Scientist: The target is a 5-formyltetrahydrofolate cyclo-ligase from Clostridiaceae: MEKNTLRKVYKEKREKLDSIHKKRMDSEIENKFLNTNIYKNSKVVFIYVGMENEINTKNIIEKVLNDNKEVIVPKVEIKNKIMKAIKINSIDELKPCGYYGILEPLDFSKEIDINKIDLVIVPGLAFDKYGGRLGYGGGYYDKFLQKINYIYKLALAYDFQIIDFVPMEKHDIKVDLLITNKEIINTIK

The starting design is a 67-residue minibinder: MAGMGPEELARKEEEVARELAEELLKAPDDKAMEVLKALAKKYGLSPKQKLQVYKEYLRRVEEREAQ

Backbone model:
């Protein structure tokens, strides 16, 4: 199945998730993540800011900050089409000034050296147990992840986002761990 | 290194990962990342080697907790 066809299917599945089930599943994912050894060991965490239909990462961001860890979020530099890694000290620094109204910091002044990141939490529409990831199609995350290929990467996902096979191109970056509302999956080599 | 084939190089990297993961297991769990960074600097580990050590460590911690 082509990537664009899969993207349409899994965008629709996410949009159909009602608020009660979404809230419960978001909470289950958050709890599982916060109890992992990868979280406990991490000091500098790169994490996306979930949009309306995505997993709610705002509570995770607040917890990471309260645990005296550093939170790094993406900001797209539109002119050069580059995703940059920006440190925040508070959720209140996130404003709807980004591309398509994405919550992000106002500027690039707190950009960090990406080699300081020790955990990357990646978004996606679907994942497989081999670490395949189906992104949104813009390529910004794939390009960014290639720069930090050797940093531990995990995905947060609803159980219905785990599929048998994600079509992967040669340079697509795989994830090391999948955390769902139902289970934690170590991806297979 | 120049004369080593991809398969033999991978095998040696796995041995290093197992050995250094053993060292990491001796540290308190909440200090593992600090110890990993120190080991990477001490032994000149590449970013790839550092990740391999970390993944082996996490695998062993998971095994320990499952017992």
């Amino acid at each position: 199945m082509e990537k664009n066809t899969l993207r349409k299917v899994y965008k629709e599945k996410r949009e159909k998730l009602d608020s009660i089930h979404k809230k419960r599943m978001d909470s289950e994912i958050e709890n599982k993540f916060l109890n992992t050894n990868i979280y406990k060991n991490s000091k500098v965490v790169f994490i996306y800011v979930g949009m309306e239909n995505e997993i709610n990462t705002k509570n995770i961001i607040e917890k990471v900050l309260n645990d005296n860890k550093e939170v790094i979020v993406p900001k797209v530099e539109i002119k050069n089409k580059i995703m940059k890694a920006i440190k925040i000290n508070s959720i209140d620094e996130l404003k709807p000034c980004g591309y398509y109204g994405i919550l992000e910091p106002l500027d690039f002044s707190k950009e960090i050296d990406i080699n300081k990141i020790d955990l990357v939490i990646v978004p996606g529409l679907a994942f497989d147990k081999y670490g395949g990831r189906l992104g949104y199609g813009g390529g910004y995350y794939d390009k960014f992840l290639q720069k930090i290929n050797y940093i531990y990467k995990l995905a947060l996902a609803y159980d219905f986002q785990i599929i048998d096979f994600v079509p992967m191109e040669k340079h697509d970056i795989k994830v090391d761990l999948l955390i769902t509302n139902k289970e934690i999956i170590n991806t297979i080599k | 290194m120049a004369g080593m084939g991809p398969e033999e190089l991978a095998r040696k990297e796995e041995e290093v990962a197992r050995e250094l993961a053993e060292e990491l297991l001796k540290a308190p769990d909440d200090k593992a990342m600090e110890v990993l960074k120190a080991l990477a600097k001490k032994y000149g580990l590449s970013p790839k080697q550092k990740l391999q050590v970390y993944k082996e460590y996490l695998r062993r911690v998971e095994e320990r907790e499952a017992q």

Where do they meet?

Colleague: Mostly along the binder's third helix. Its P47, K48 and L51 lie against target Y150, while L51, Y54, K55 and L58 surround target Y152. K55 also forms a salt bridge with target D176. Binder Y54 and L58 reach target I38, and L58, V61 and E65 meet target N37. From helix 2, M33 touches target N41 and D118. All structures and outcomes here are model predictions, plausible but unverified by experiment.

Scientist: Each mutation is in the binder, and the baseline is the best design so far. What does D29A/K55E/E65Q do?

Colleague: Predicted binding is greatly reduced, and the model cannot place this mutant reliably. Glutamate at 55 would face target D176 with a like charge, a plausible cause. However, E65's hydrogen bond to target N37 and D29's faint contact with target N41 may also be disturbed.

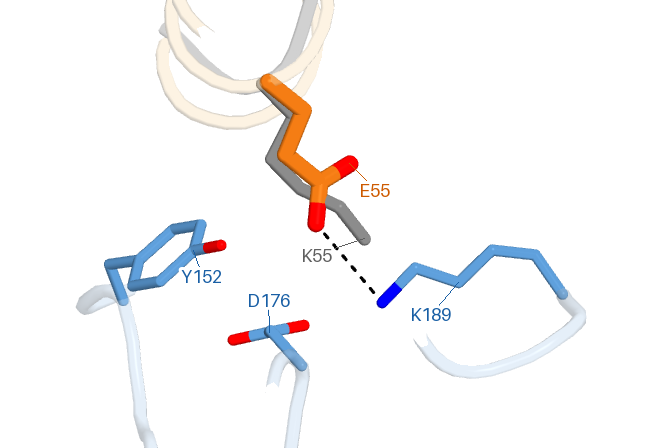
K55E beside target Y152, D176 and K189, with the old side chain gray, the new one orange and target residues blue. In every panel, a dashed line is a polar contact in that particular model; the description keeps to bonds found in a majority of the models.

Scientist: What about M33Q/K55N/V61H?

Colleague: It is predicted to be very damaging, and the binder's position becomes uncertain. Asparagine cannot supply K55's salt bridge, and two nonpolar side chains at the interface turn polar. Any of these could contribute.

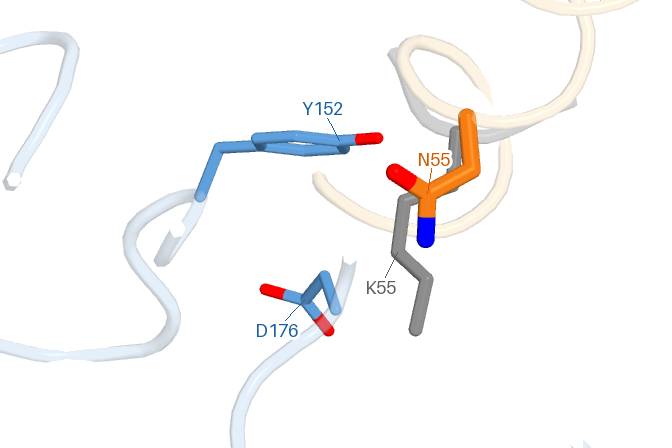
K55N with target Y152 and D176.

Scientist: And K48L alone?

Colleague: Predicted affinity decreases, with no dependable arrangement of the complex. Lysine lay against target Y150, and a shorter, branched hydrophobic side chain apparently cannot stand in for it.

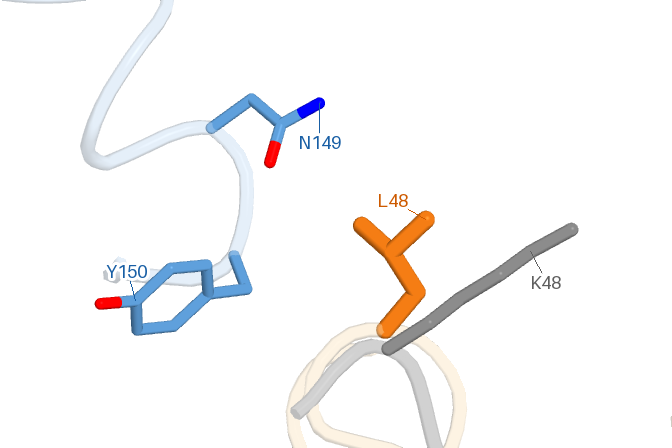
K48L with target N149 and Y150.

Scientist: How does K48E fare?

Colleague: It is predicted to be harmful, again leaving the placement unclear. Target Y150 may favor lysine's long, flexible chain or its positive charge, since aromatic rings can attract cations.

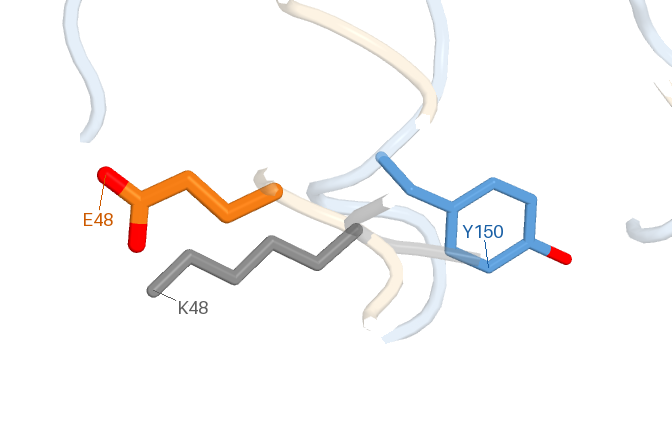
K48E with target Y150.

Scientist: What happens with K55D?

Colleague: Predicted binding is sharply reduced, and no trustworthy complex emerges. This mutant isolates position 55. Aspartate probably repels target D176 and is too short to cover Y152 as lysine did. Losing that lysine could also explain both triple mutants.

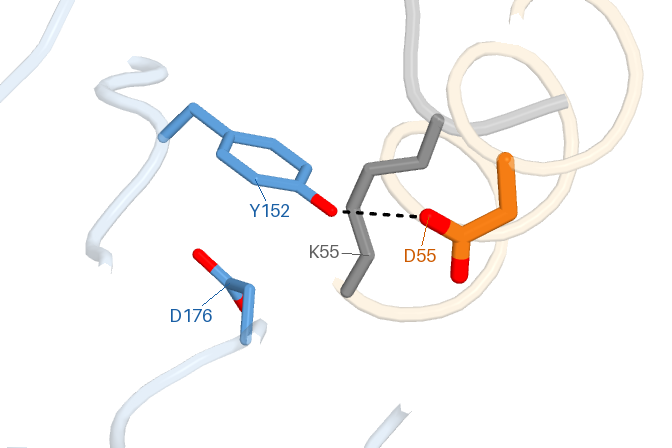
K55D with target Y152 and D176.

Scientist: What about Y54L?

Colleague: Predicted binding is essentially unchanged. Leucine keeps the contact with target Y152 but loses the one with I38, so the aromatic ring seems dispensable here. The baseline keeps tyrosine.

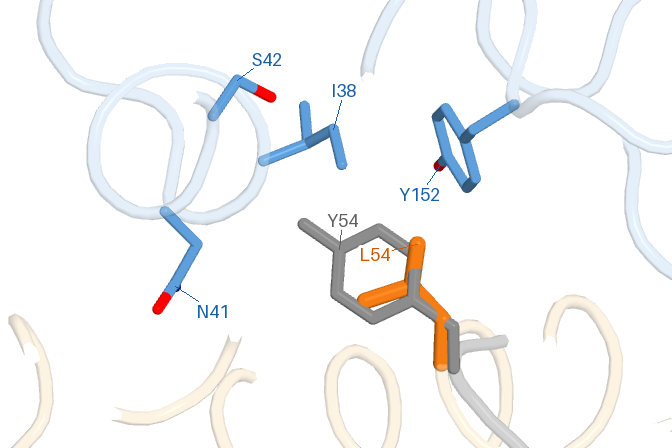
Y54L with target I38, N41, S42 and Y152.

Scientist: And K37V, in the binder's second helix?

Colleague: Predicted affinity decreases. Neither side chain touches the target consistently, so the contacts don't explain it. Valine's poor fit to helices is one possibility.

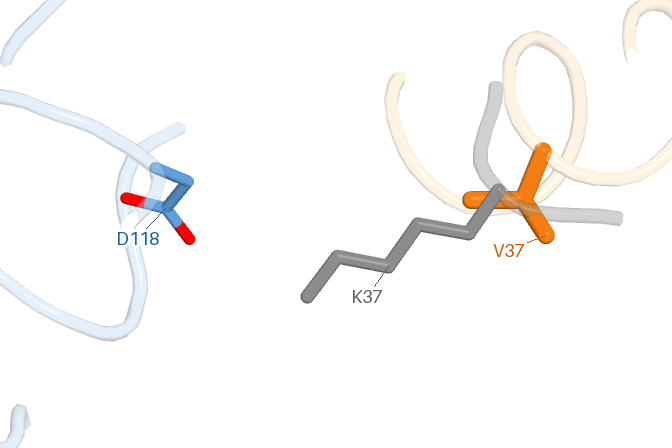
K37V with target D118.

Scientist: What does D30S do in the loop?

Colleague: It is predicted to be tolerated, without a gain. Aspartate only grazed target K43 and serine makes no lasting contact, so little seems at stake. The starting design remains the baseline.

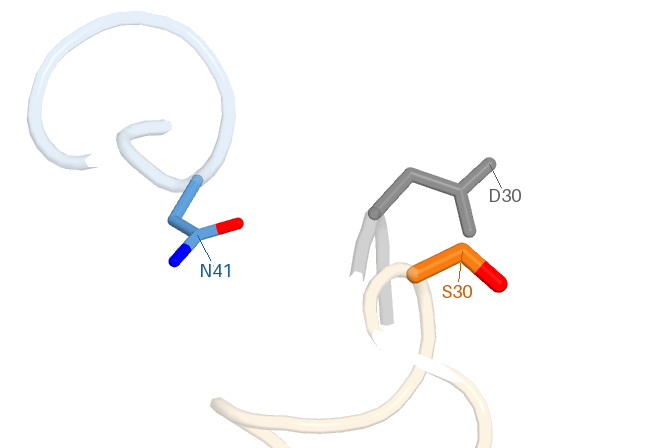
D30S with target N41.

Scientist: How about K37M/K48L/E65Q?

Colleague: The combination is predicted to be harmful, and the binding geometry is unresolved. K48L, beside target Y150, was already unfavorable alone, so this says little about the other mutations.

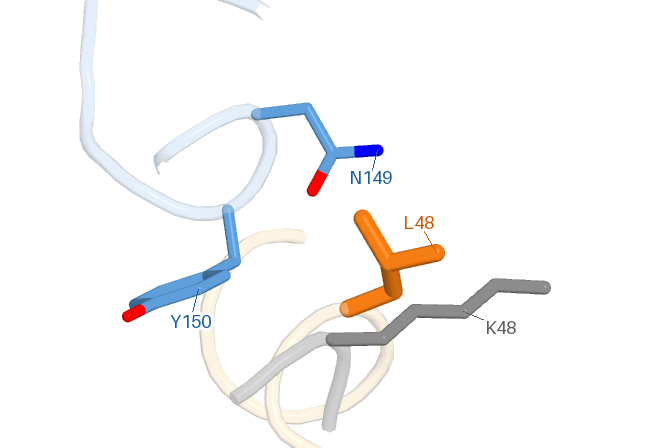
K48L with target N149 and Y150.

Scientist: And D30G/K37H/V61K?

Colleague: Predicted binding is improved, and this becomes the baseline. G30 brushes target K40 and N41 as well as K43, perhaps because glycine lets the loop settle closer. K61 rests against target N37 as valine did, and binder H37 has no stable contact. No single mutation can be credited.

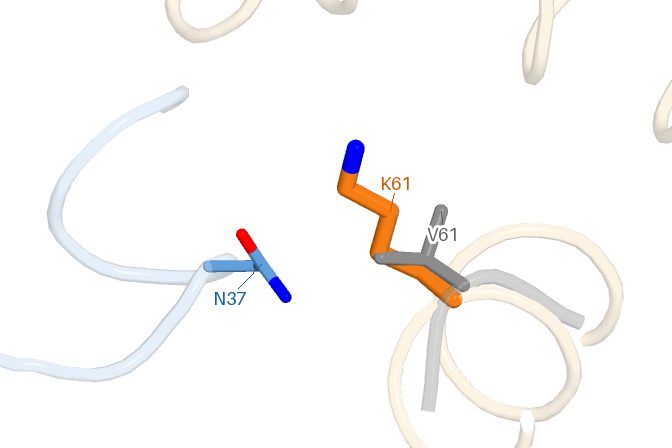
V61K with target N37.

Scientist: From there, what does G30M/Y57P/L58K do?

Colleague: Predicted affinity decreases steeply, and the model finds no convincing fit. Proline probably distorts helix 3, while lysine puts a charge where L58 nestled among target N37, I38 and Y152. Methionine may also restrict the loop. Their effects can't be separated.

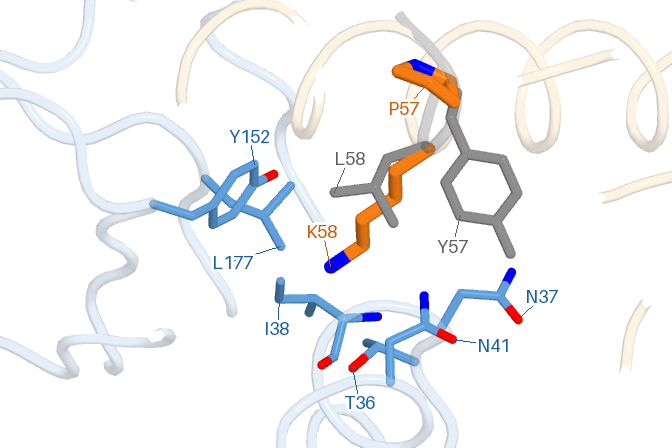
L58K and Y57P laid onto the earlier design's pose, with target T36, N37, I38, N41, Y152 and L177.

Scientist: What about E65K?

Colleague: It is predicted to be damaging. The hydrogen bond from position 65 to target N37 disappears, and the lysine sits near the like charge of target K40. Binder E62 picks up a hydrogen bond to N37, apparently not enough to compensate.

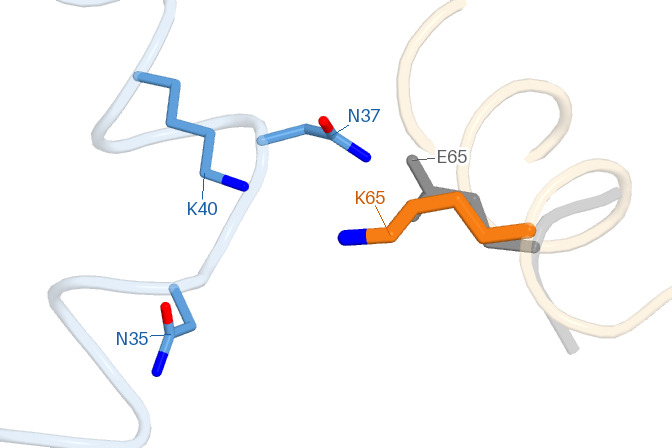
E65K with target N35, N37 and K40.

Scientist: And A32Q/M33Q/E65R?

Colleague: Predicted binding is strongly reduced, with no reliable placement. Arginine could meet the same repulsion from target K40. The glutamines might also crowd target N41, which A32 lightly touched, or disturb M33's contact with target D118.

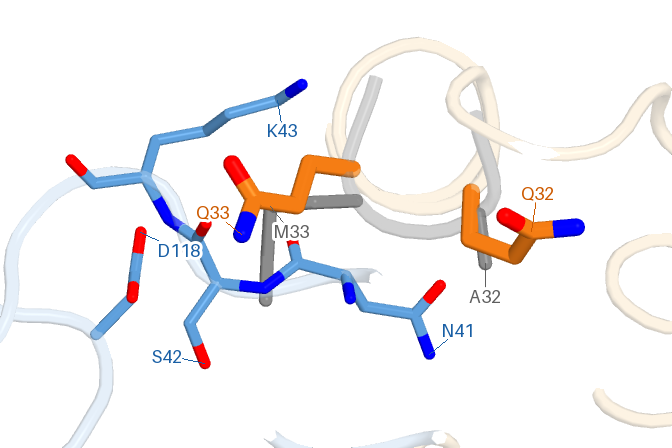
M33Q and A32Q laid onto the earlier design's pose, with target N41, S42, K43 and D118.

Scientist: How does Y57F fare?

Colleague: It is predicted to be advantageous and is carried forward. Tyrosine only skimmed target N41, whereas phenylalanine sits against it. The backbones of binder K31 and A32 also gain hydrogen bonds to N41, although K31 comes near the like charge of target K43. Removing the hydroxyl may allow a closer fit.

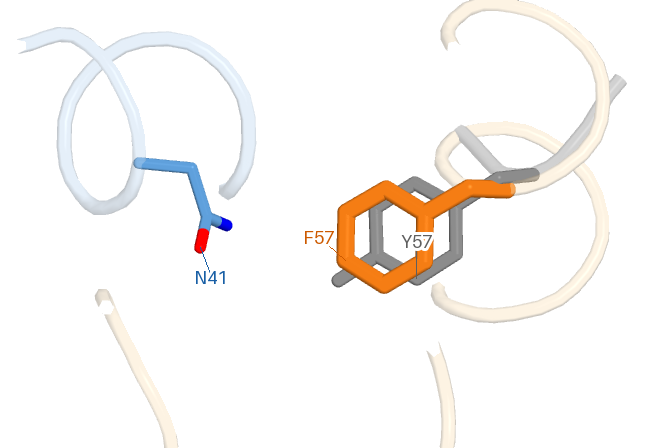
Y57F with target N41.

Scientist: What happens with E34D/K48R/F57N?

Colleague: Predicted affinity decreases. D34 keeps E34's salt bridge to target K43, and R48 still lies against target Y150. Binder N57, however, loses hold of target N41, and both backbone hydrogen bonds vanish, though binder M33 and Y54 gain contacts there. That suggests the ring mattered, but F57N isn't isolated.

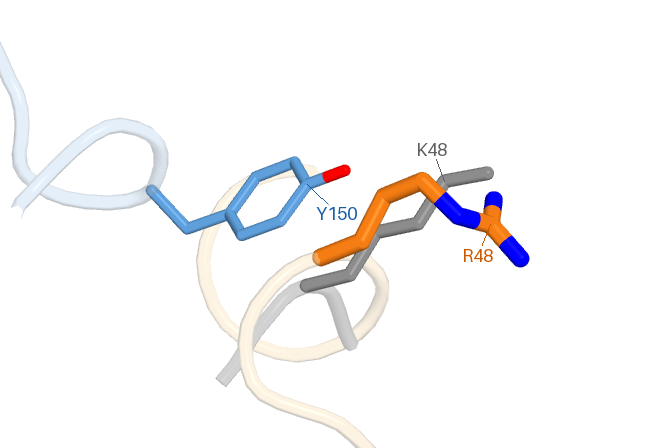
K48R with target Y150.

Scientist: What about Y54L on the present baseline?

Colleague: Here predicted binding is improved, making this the new baseline. Tyrosine touched target I38 and N41, while leucine touches I38 and Y152. Binder M33 gains contact with N41 and H37 hydrogen-bonds to target D118, though L51 loses target I151. Since this mutation was neutral earlier, its benefit probably depends on the intervening changes, perhaps neighboring F57.

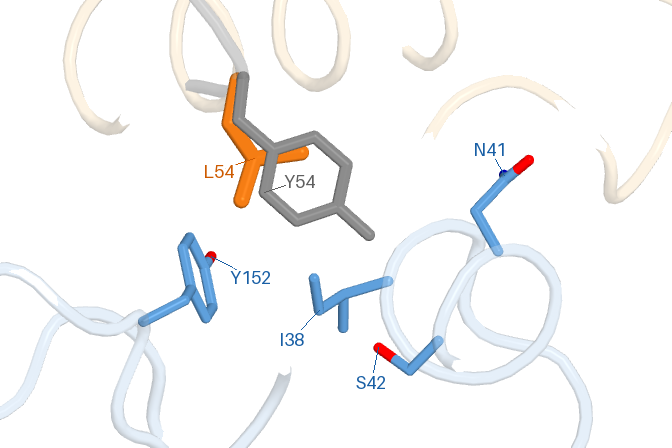
Y54L with target I38, N41, S42 and Y152.

Scientist: And K48Y?

Colleague: It is predicted to be harmful. Tyrosine still rests on target Y150, so the contacts offer no clear reason. Like leucine and glutamate, it lacks lysine's positive charge and flexible reach.

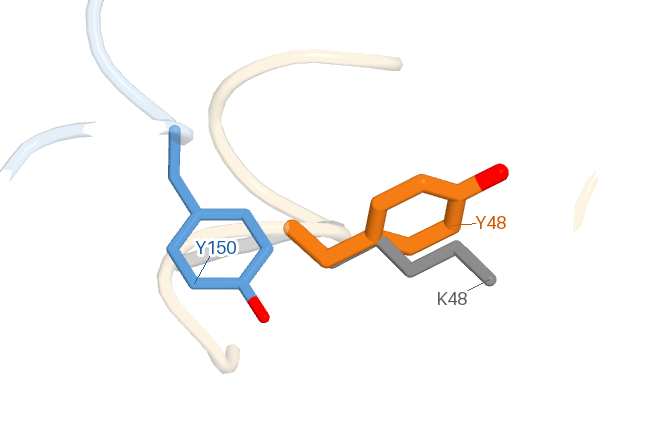
K48Y with target Y150.

Scientist: Which design is best overall?

Colleague: The one carrying D30G/K37H/Y54L/Y57F/V61K, with a confidently modelled interface and predicted binding greatly improved over the start: MAGMGPEELARKEEEVARELAEELLKAPDGKAMEVLHALAKKYGLSPKQKLQVLKEFLRRKEEREAQ

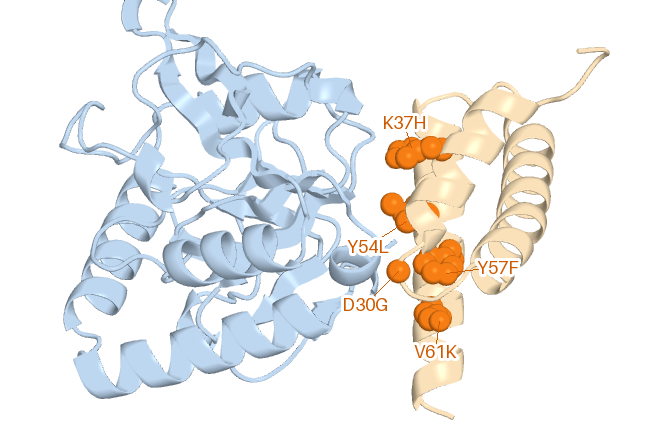
The whole final complex, with the target pale blue, the binder pale orange and side chains that differ from the start as orange spheres.

Scientist: So what does this target want from a binder?

Colleague: The predictions favor a helix with lysine at 55, spanning target Y152 and pairing with D176, and lysine at 48 against target Y150. Leucines at 51, 54 and 58 cover the patch formed by target Y150, Y152 and I38, although leucine's advantage at 54 depends on context.

Around target N41, they favor phenylalanine at 57, with the binder's backbone at 30 to 32 close enough to hydrogen-bond. Glutamate suits 65, where it bonds to target N37. In the best design, binder M33 and H37 also engage target D118, K61 touches target N37, and E62 bonds to target N186, though their individual worth is unestablished.

The predictions argue against an acid at 55, a positive charge at 65, valine at binder position 37, and leucine, glutamate or tyrosine at 48. Proline within helix 3 and a charge at 58 also look risky, though they appear only in combination.